# Minibinder variants against a DUF3783 domain-containing protein

The target was a DUF3783 domain-containing protein from Oscillibacter.

Target sequence: MAGKILLFGFEDLPAILAVSAAAEPFGAEAVPVARGDYGRPIAALAGLEGGAGVPYAGGPLGGRMMVLCGLEDRLAALLPVLAQAGAGPDCLKAVLTDHNRGWNALRLFEELSRERRALSGK

Starting binder sequence: MSEEEKKRRRVEMAFKGLVRAADSKSITRALVKQMTEEEKKEAKKLLEKHSEPAFELFEKVLKEE

Co-folded model of the target and the binder:
């Protein structure tokens, strides 16, 4: 359907707006995720299913993360545009999949961090 | 225009995307799913020559699925 980019840890409005503007030509909506929603399933945050989850009162993730939903056929063109908008290598990125759709933001962030460390040899 | 030129452009775009996605399995897997078997073979050659991290993740994704 319409593409979405879920934004986690984007704490300043200019950064959110830059990503939103970069995503618009690709038919993608930027969706900032409030910290209180970090306990909800990723698919619920994307609007693909219900799921209230328990309100999250913990700390920040420790970095920026985004989840690209419904954008698989345009990823190769979208990724450099996101980097130019300020969401480059310092922002962890994933695609919403059947495997991760039930995870919450904390679990996904930990998994992406683990993947990055594994590629760097540690 | 030519079918061969269209194929080369698709492989080049896929290759660039794979290099940029070198630290994410789910993005790499999504990019790979958009590719034909022929395109995967050509992209493998380009990755092996130009980006070790992208080549390693590409190979890992192919082996896991």
């Amino acid at each position: 359907m319409a593409g979405k980019i879920l934004l986690f840890g984007f704490e300043d409005l200019p950064a959110i707006l830059a990503v939103s503007a970069a995503a618009e030509p690709f038919g993608a909506e930027a969706v900032p995720v409030a910290r209180g929603d970090y306990g909800r399933p990723i698919a619920a945050l994307a609007g693909l299913e219900g799921g209230a989850g328990v309100p999250y009162a913990g700390g920040p993730l420790g970095g920026r993360m985004m989840v690209l939903c419904g954008l698989e056929d345009r990823l190769a063109a979208l990724l450099p545009v996101l980097a130019q908008a300020g969401a480059g290598p310092d922002c962890l990125k994933a695609v919403l999949t059947d495997h991760n759709r039930g995870w919450n933001a904390l679990r996904l962030f930990e998994e992406l961090s683990r993947e990055r460390r594994a590629l760097s040899g540690k | 225009m030519s079918e061969e030129e269209k194929k080369r452009r698709r492989v080049e775009m896929a290759f660039k995307g794979l290099v940029r996605a070198a630290d994410s399995k789910s993005i790499t897997r999504a990019l790979v799913k958009q590719m034909t078997e022929e395109e995967k073979k050509e992209a493998k050659k380009l990755l092996e020559k130009h980006s070790e991290p992208a080549f390693e993740l590409f190979e890992k994704v192919l082996k896991e699925e």

All structures and binding outcomes here were predicted from computed models of the interface, not measured.

## 1. Variant p.Ala22Val

The edit p.Ala22Val was neither favored nor disfavored by the calculation, so the starting binder remained the working design. In this binder loop, alanine only grazed target Leu119, and the larger valine did no more. Binder Arg20 and Ile27 lost their packing against target Leu79, at no evident cost.

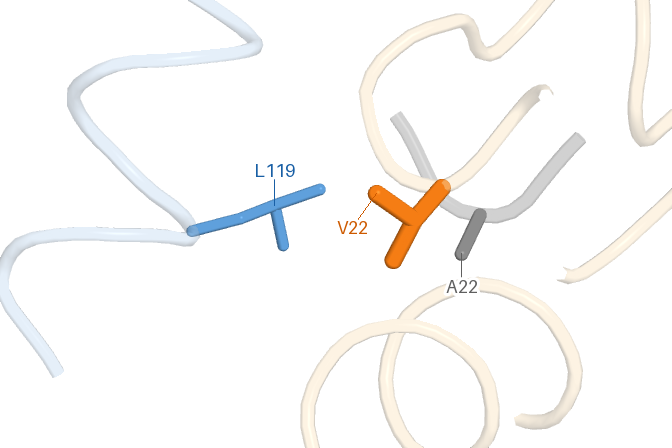
Close-up of p.Ala22Val near target Leu119, with the old side chain in gray, the new one in orange and the target in blue. The close-ups each come from a single predicted structure, whose polar contacts are dashed; some don't hold up in repeat predictions, and the text doesn't count them.

## 2. Variant p.Arg20Ile

With p.Arg20Ile, the binder was favored by the calculation and became the working design. Arginine, in binder helix 1, had rested against target Leu79 and Pro80. Isoleucine kept both contacts and also reached target Ala83. This nonpolar stretch of helix may have suited a compact side chain better than a long, positively charged one.

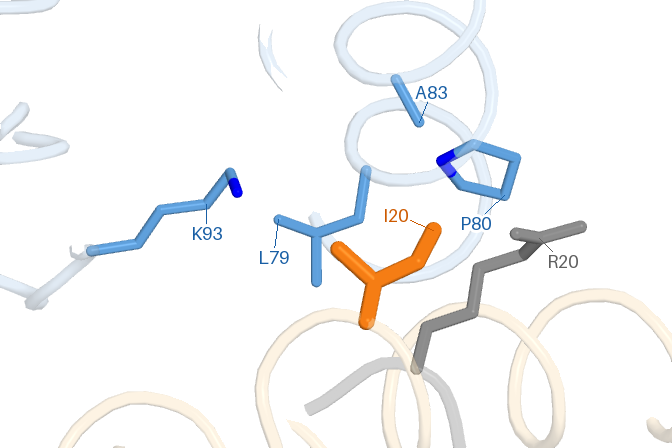
The p.Arg20Ile edit beside target Leu79, Pro80, Ala83 and Lys93.

## 3. Variant p.Ala22Pro/p.Ser24Ala

The loop edits p.Ala22Pro/p.Ser24Ala were disfavored and were not kept. Binder Pro22 brushed target Leu119 much as alanine had. Binder Ser24 had hydrogen-bonded to the backbone of target Lys93, whereas Ala24, lacking a hydroxyl, only skimmed that residue and target Glu115. Binder Ile27 also came off target Leu79. The lost bond or proline's restriction of the loop could have been responsible.

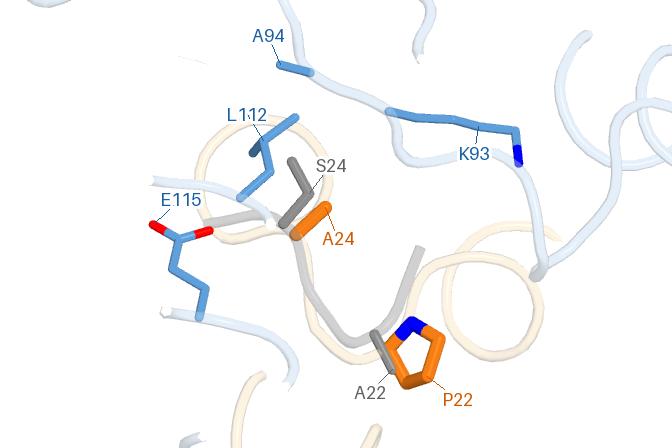
The p.Ala22Pro/p.Ser24Ala edits with target Lys93, Ala94, Leu112 and Glu115.

## 4. Variant p.Ile20Glu

After p.Ile20Glu, the calculation showed no real preference, and the working design kept Ile20. Glutamate still lay against target Leu79 and Pro80, presumably through its methylene groups, but no longer packed against target Ala83. That contact therefore looked dispensable, and the gain in variant 2 may have owed more to removing arginine than to adding a hydrophobic residue.

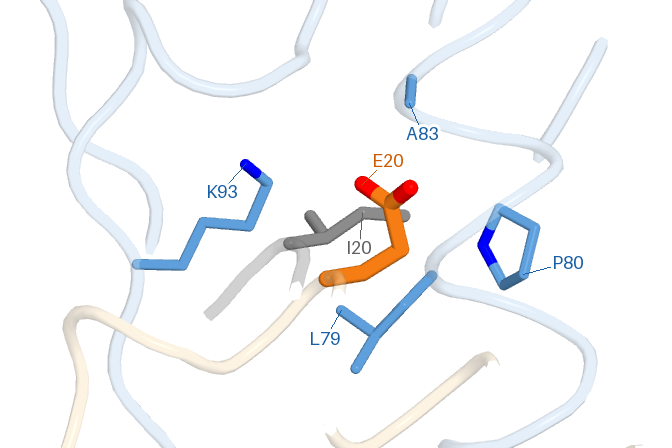
The p.Ile20Glu edit beside target Leu79, Pro80, Ala83 and Lys93.

## 5. Variant p.Asp23Gln/p.Leu31Lys

The pair p.Asp23Gln/p.Leu31Lys was strongly disfavored by the calculation and was dropped. The binder could not be placed reliably, so its new contacts were unknown. Previously, Asp23 in the binder loop had formed a salt bridge with target Arg116, and Leu31 in binder helix 2 had sat on target Leu75, Ala76 and Leu79. Neutralizing the aspartate and putting a charge on that hydrophobic patch were both plausible causes.

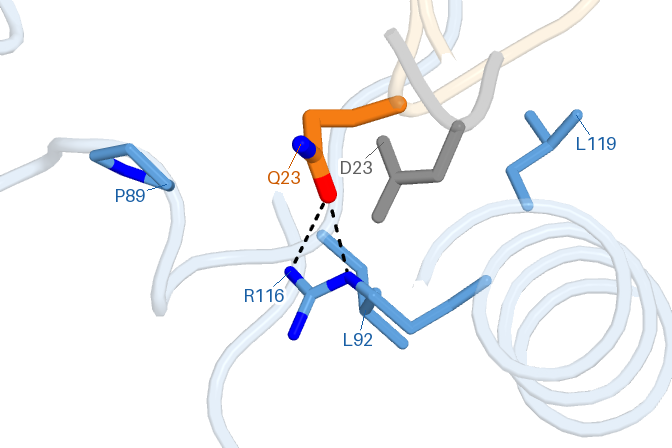
The p.Asp23Gln edit with target Pro89, Leu92, Arg116 and Leu119.

## 6. Variant p.Ser24Asn

The loop edit p.Ser24Asn was favored by a wide margin and entered the working design. Like serine, asparagine hydrogen-bonded to the backbone of target Lys93. Contacts with target Val95 shifted: binder Ala30 gained packing there, binder Ile27 lost it, and binder Ser26 gave up a hydrogen bond to its backbone. The longer amide side chain may have allowed a better bonding geometry, but the contacts alone did not explain so large a gain.

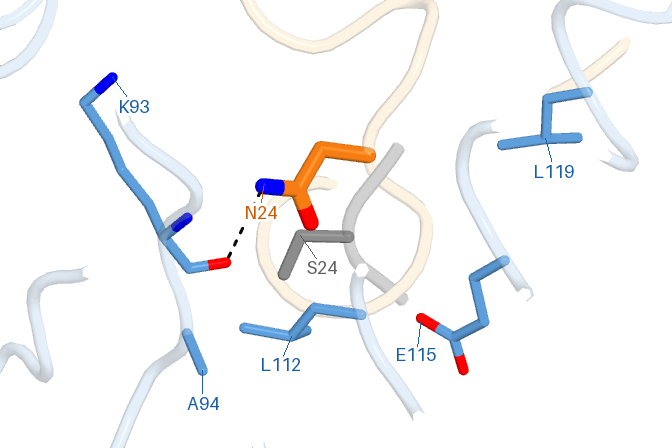
The p.Ser24Asn edit among target Lys93, Ala94, Leu112, Glu115 and Leu119.

## 7. Variant p.Lys16Leu/p.Gln34Tyr

Together, p.Lys16Leu/p.Gln34Tyr were disfavored, leaving the working design unchanged. In binder helix 1, Leu16 reached target Pro80, where lysine had made no lasting contact. In helix 2, Tyr34 lay against target Glu72 and Asp73 as glutamine had, and binder Ser26 regained its bond to target Val95. The added contacts did not account for the decline, though an aromatic ring may have suited the acidic target loop less well than an amide.

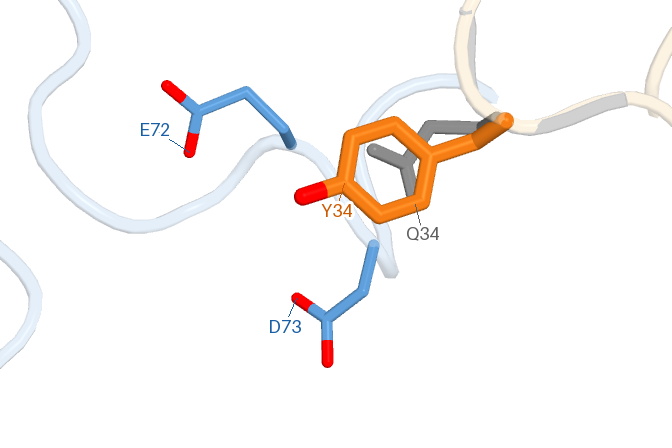
The p.Gln34Tyr edit next to target Glu72 and Asp73.

## 8. Variant p.Asp23Val/p.Asn24Asp

The variant p.Asp23Val/p.Asn24Asp was heavily disfavored by the calculation and was set aside. Binder position 23 traded packing against target Arg116 for target Leu119. Binder Asp24 kept the backbone hydrogen bond to target Lys93, packed against it and formed a salt bridge with target Arg116. The bond from binder Ser26 to target Val95 also returned. Despite these contacts, an acid at position 24 apparently could not replace the original Asp23 and Asn24 arrangement.

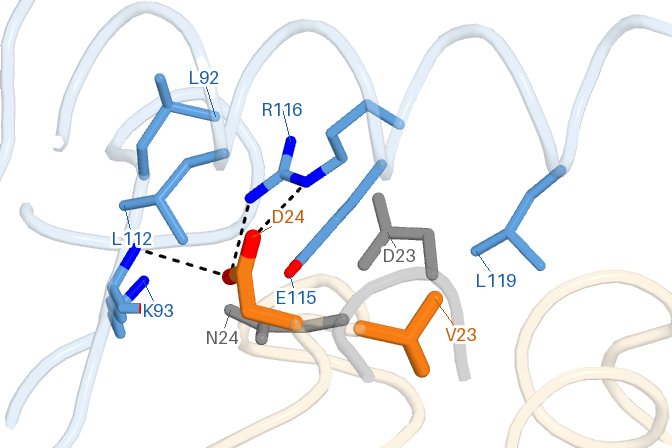
The p.Asp23Val/p.Asn24Asp edits with target residues including Lys93, Arg116 and Leu119.

## 9. Variant p.Ala14Ile/p.Ile27Met

Combining p.Ala14Ile/p.Ile27Met gave a strongly disfavored variant, which was not carried forward. In binder helix 1, Ile14 touched target Ala76 as lightly as alanine had. In helix 2, Met27 kept target Leu79 and Lys93 but exchanged target Ala94 for Leu75 and Val95. Binder Lys25 and Ser26 gained hydrogen bonds to target Glu115 and Val95, respectively. These contacts offered no clear explanation; flexible methionine may have fitted less well than branched isoleucine, or Ile14 may have crowded the binder's fold.

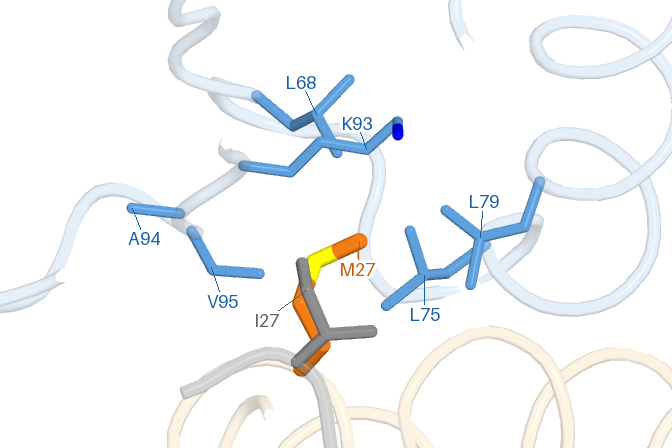
The p.Ile27Met edit among target Leu68, Leu75, Leu79, Lys93, Ala94 and Val95.

## 10. Variant p.Lys60Arg

The p.Lys60Arg edit made little difference to the calculation and was not adopted. Lysine, in binder helix 4, had no steady partner on the target, and arginine only just reached target Leu119. The swap preserved the positive charge at the edge of the interface, which probably explained the lack of effect.

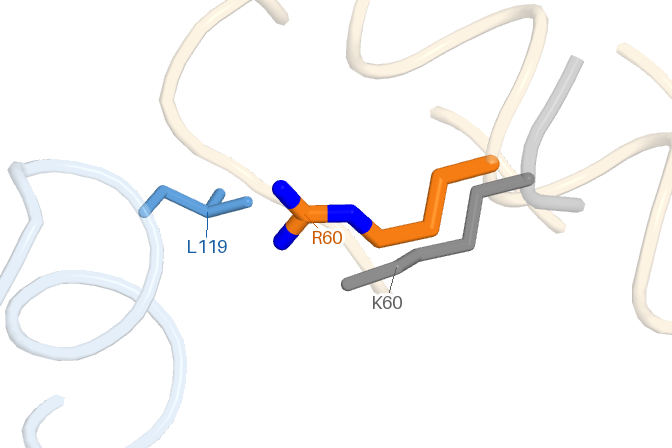
The p.Lys60Arg edit near target Leu119.

## 11. Variant p.Ala14Tyr/p.Ile20Glu

The helix 1 edits p.Ala14Tyr/p.Ile20Glu were favored by the calculation, and both joined the working design. Binder Tyr14 packed against target Ala76, which alanine had hardly reached. Glu20 retained isoleucine's contacts with target Leu79 and Pro80, and binder Ile27 gained target Leu75. Since p.Ile20Glu alone had been neutral, tyrosine's added packing was the likelier source of the gain, although that earlier comparison predated binder Asn24.

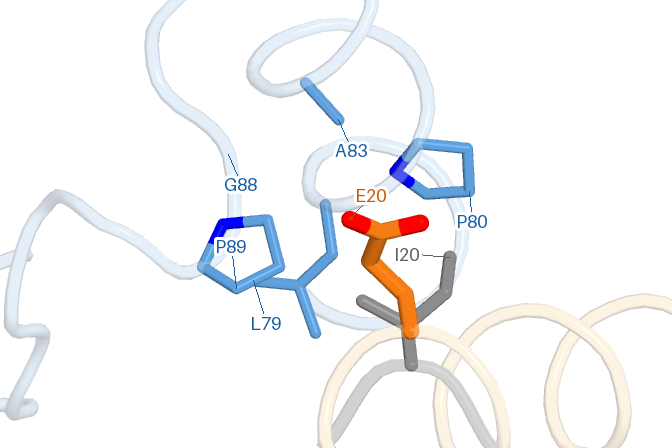
The p.Ile20Glu edit with target Leu79, Pro80, Ala83, Gly88 and Pro89.

## 12. Variant p.Gly17Trp/p.Ser26Tyr

With p.Gly17Trp/p.Ser26Tyr, the binder was sharply disfavored, and neither edit was kept. No dependable model of the complex emerged. Gly17 in binder helix 1 had lain close to target Ala76 and Leu79, while Ser26 in helix 2 had lightly touched target Lys93, Ala94, Val95, Leu112 and Glu115. One or both sites probably lacked room for an aromatic ring.

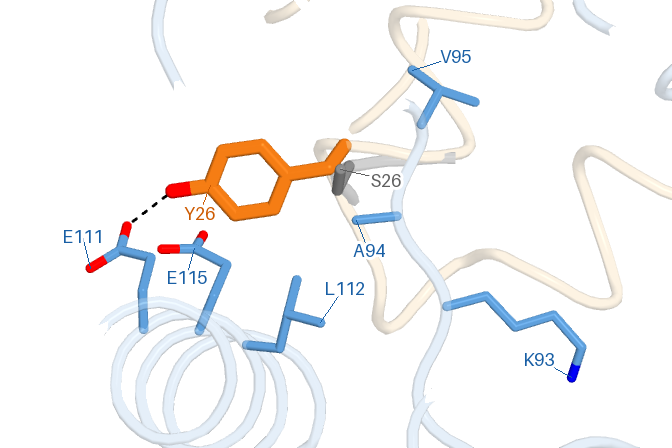
The p.Ser26Tyr edit among target Lys93, Ala94, Val95, Glu111, Leu112 and Glu115.

## 13. Variant p.Glu5Lys

The charge reversal p.Glu5Lys came out about level with the working design, which stayed as it was. Neither glutamate nor lysine made a lasting target contact from this site early in binder helix 1. The position was presumably too far from the interface for its charge to matter.

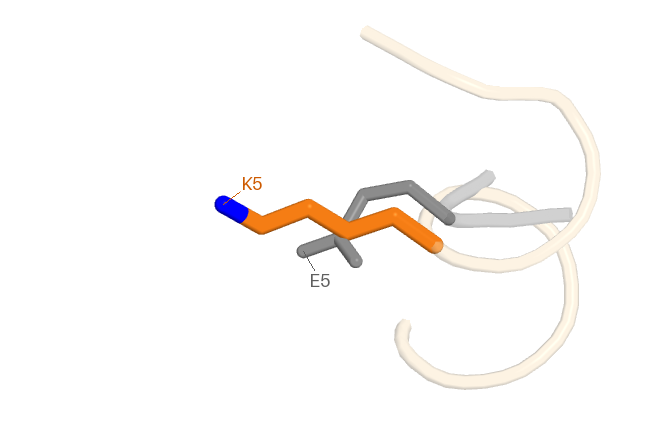
The p.Glu5Lys edit, with no target residue near enough to be drawn.

## 14. Variant p.Ala22Leu/p.Ile27Tyr

The combination p.Ala22Leu/p.Ile27Tyr was strongly disfavored by the calculation and was discarded. Its placement on the target was too uncertain to assign contacts. Binder Ala22 had merely grazed target Leu119, but binder Ile27 had nestled among target Leu75, Leu79, Lys93 and Ala94. Because position 22 had tolerated valine, a bulky tyrosine in the enclosed site was the more probable cause, though it was not tested alone.

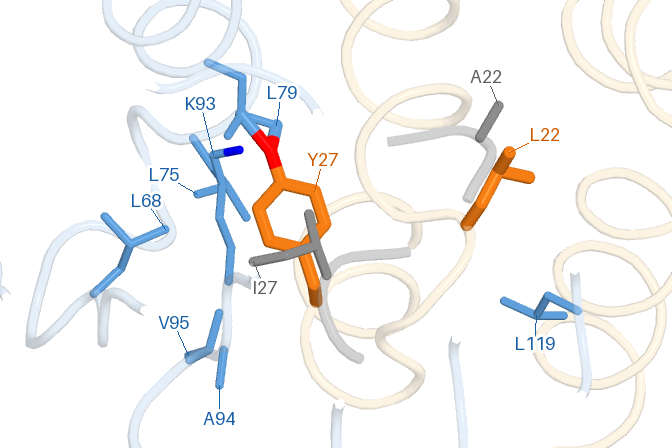
The p.Ala22Leu/p.Ile27Tyr edits with target residues including Leu75, Leu79, Lys93, Ala94 and Leu119.

## 15. Variant p.Asp23Val/p.Leu57Phe

The edits p.Asp23Val/p.Leu57Phe were disfavored by a large margin and went no further. Binder position 23 lost its salt bridge with target Arg116 and settled against target Leu119, while position 57 in helix 4 lost its packing on that same leucine. Binder Arg29, Ala30 and Gln34 lost contacts with target Glu115, Val95 and Glu72, respectively. New hydrogen bonds from binder Lys25 and Ser26 apparently did not offset this broad rearrangement, which either edit could have driven.

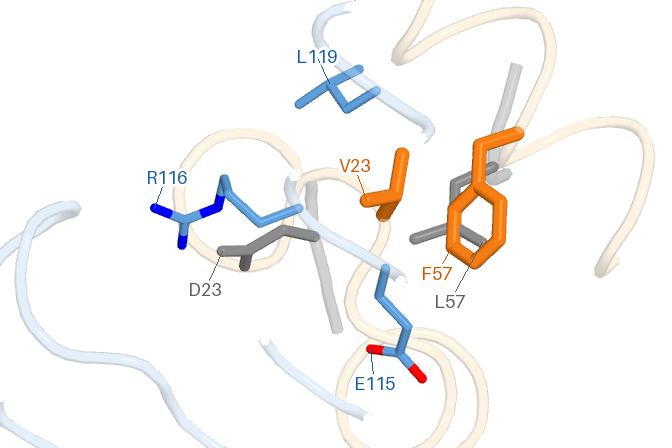
The p.Asp23Val/p.Leu57Phe edits near target Glu115, Arg116 and Leu119, with the old binder laid onto the new pose.

## 16. Variant p.Tyr14Phe/p.Asp23Leu

For p.Tyr14Phe/p.Asp23Leu, the calculation strongly disfavored the change, and the working design stood. Binder Phe14 kept tyrosine's packing against target Ala76. Binder Leu23 lay against target Arg116 and Leu119 but could not form aspartate's salt bridge. Among other shifts, binder Ile27 left target Leu75, and binder Arg29 lost its salt bridge with target Glu115. The missing charge at position 23 was the likeliest cause, consistent with the earlier replacements there, although a role for the tyrosine hydroxyl was not excluded.

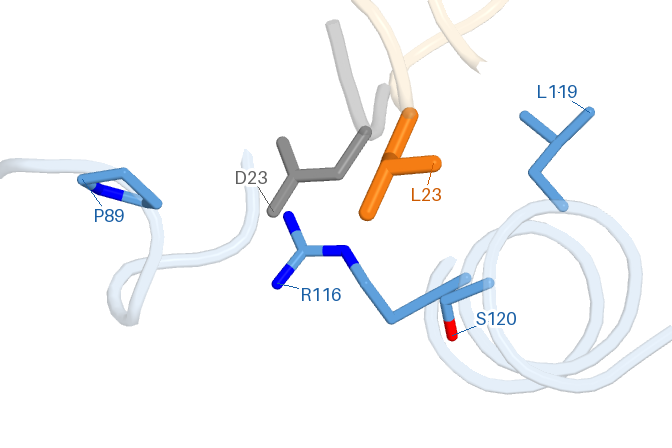
The p.Asp23Leu edit beside target Pro89, Arg116, Leu119 and Ser120.

## 17. Variant p.Lys25Arg/p.Ala30Leu

The helix 2 pair p.Lys25Arg/p.Ala30Leu was favored by the calculation and became part of the working design. Binder Arg25, like lysine, made only glancing contact with the target. Binder Leu30 packed against target Glu72 and Leu75, where alanine had touched target Val95, and binder Gln34 gained a hydrogen bond to the backbone of target Glu72. These gains may have outweighed binder Ile27 losing target Leu79 and Ala94 and binder Arg29 losing its salt bridge. Neither edit was tested separately.

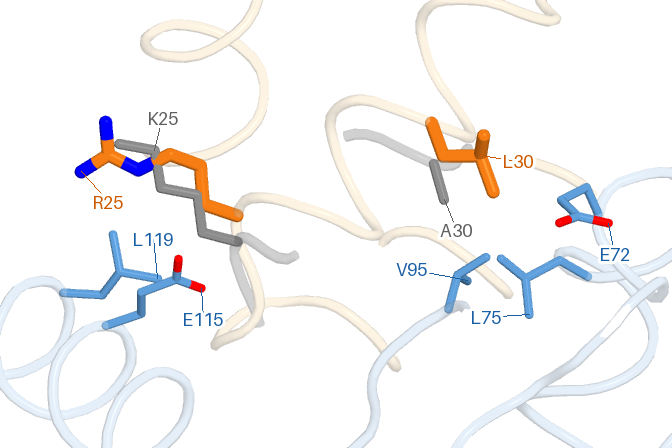
The p.Lys25Arg/p.Ala30Leu edits with target Glu72, Leu75, Val95, Glu115 and Leu119.

## 18. Variant p.Asn24His

The single edit p.Asn24His was disfavored, so the binder loop kept asparagine. Histidine preserved the hydrogen bond to the backbone of target Lys93 and added packing against target Leu92 and Lys93. The contacts did not explain the decline, but the rigid ring may have fitted beside the target strand less comfortably than the amide.

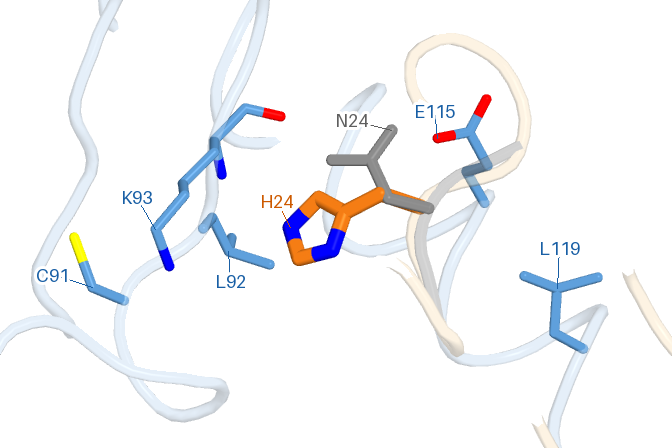
The p.Asn24His edit among target Cys91, Leu92, Lys93, Glu115 and Leu119.

## The best design and what the predictions favored

Variant 17 was the best design overall. It carried p.Ala14Tyr/p.Arg20Glu/p.Ser24Asn/p.Lys25Arg/p.Ala30Leu relative to the start, was strongly favored over it by the calculation, and had a confidently predicted interface.

Final binder sequence: MSEEEKKRRRVEMYFKGLVEAADNRSITRLLVKQMTEEEKKEAKKLLEKHSEPAFELFEKVLKEE

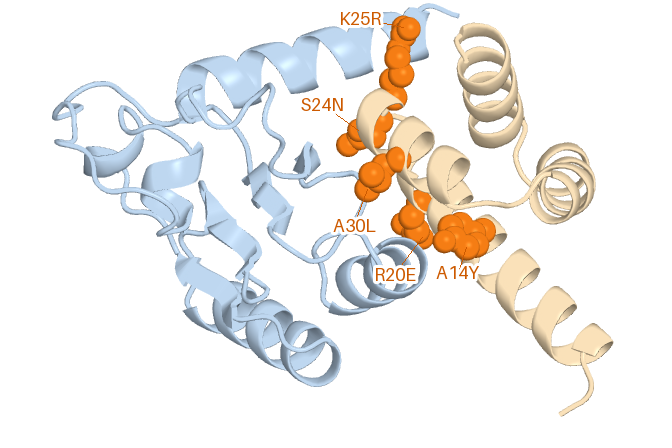
The whole final complex, with the target in pale blue, the binder in pale orange and the side chains that differ from the start as orange spheres.

The predictions favored specific polar side chains in the binder loop. Asn24, bonded to the backbone of target Lys93, did better than serine or histidine, although both made the same bond. Binder Asp23 paired with target Arg116, and every variant that replaced it was strongly disfavored, though each also carried a second edit.

Along the target helix from Leu75 to Pro80, the preferred design presented hydrophobic or aromatic side chains: Met13, Tyr14, Leu30 and Leu31. Binder position 20 accepted isoleucine or glutamate in preference to arginine. Binder Ile27 against target Lys93, binder Gln34 bonded to the backbone of target Glu72, and binder Leu57 against target Leu119 completed the interface.

The changes to avoid, on evidence limited to paired edits, were large rings at binder positions 17, 26, 27, 34 and 57, a positive charge at 31, methionine at 27, proline at 22 and an uncharged residue at 23. Edits at the peripheral positions 5 and 60 changed little. Extra contacts were a poor guide to predicted binding: the calculation favored added packing only in variants that kept Asp23, a hydrogen-bonding residue at 24 and the branched side chains of Ile27 and Leu31.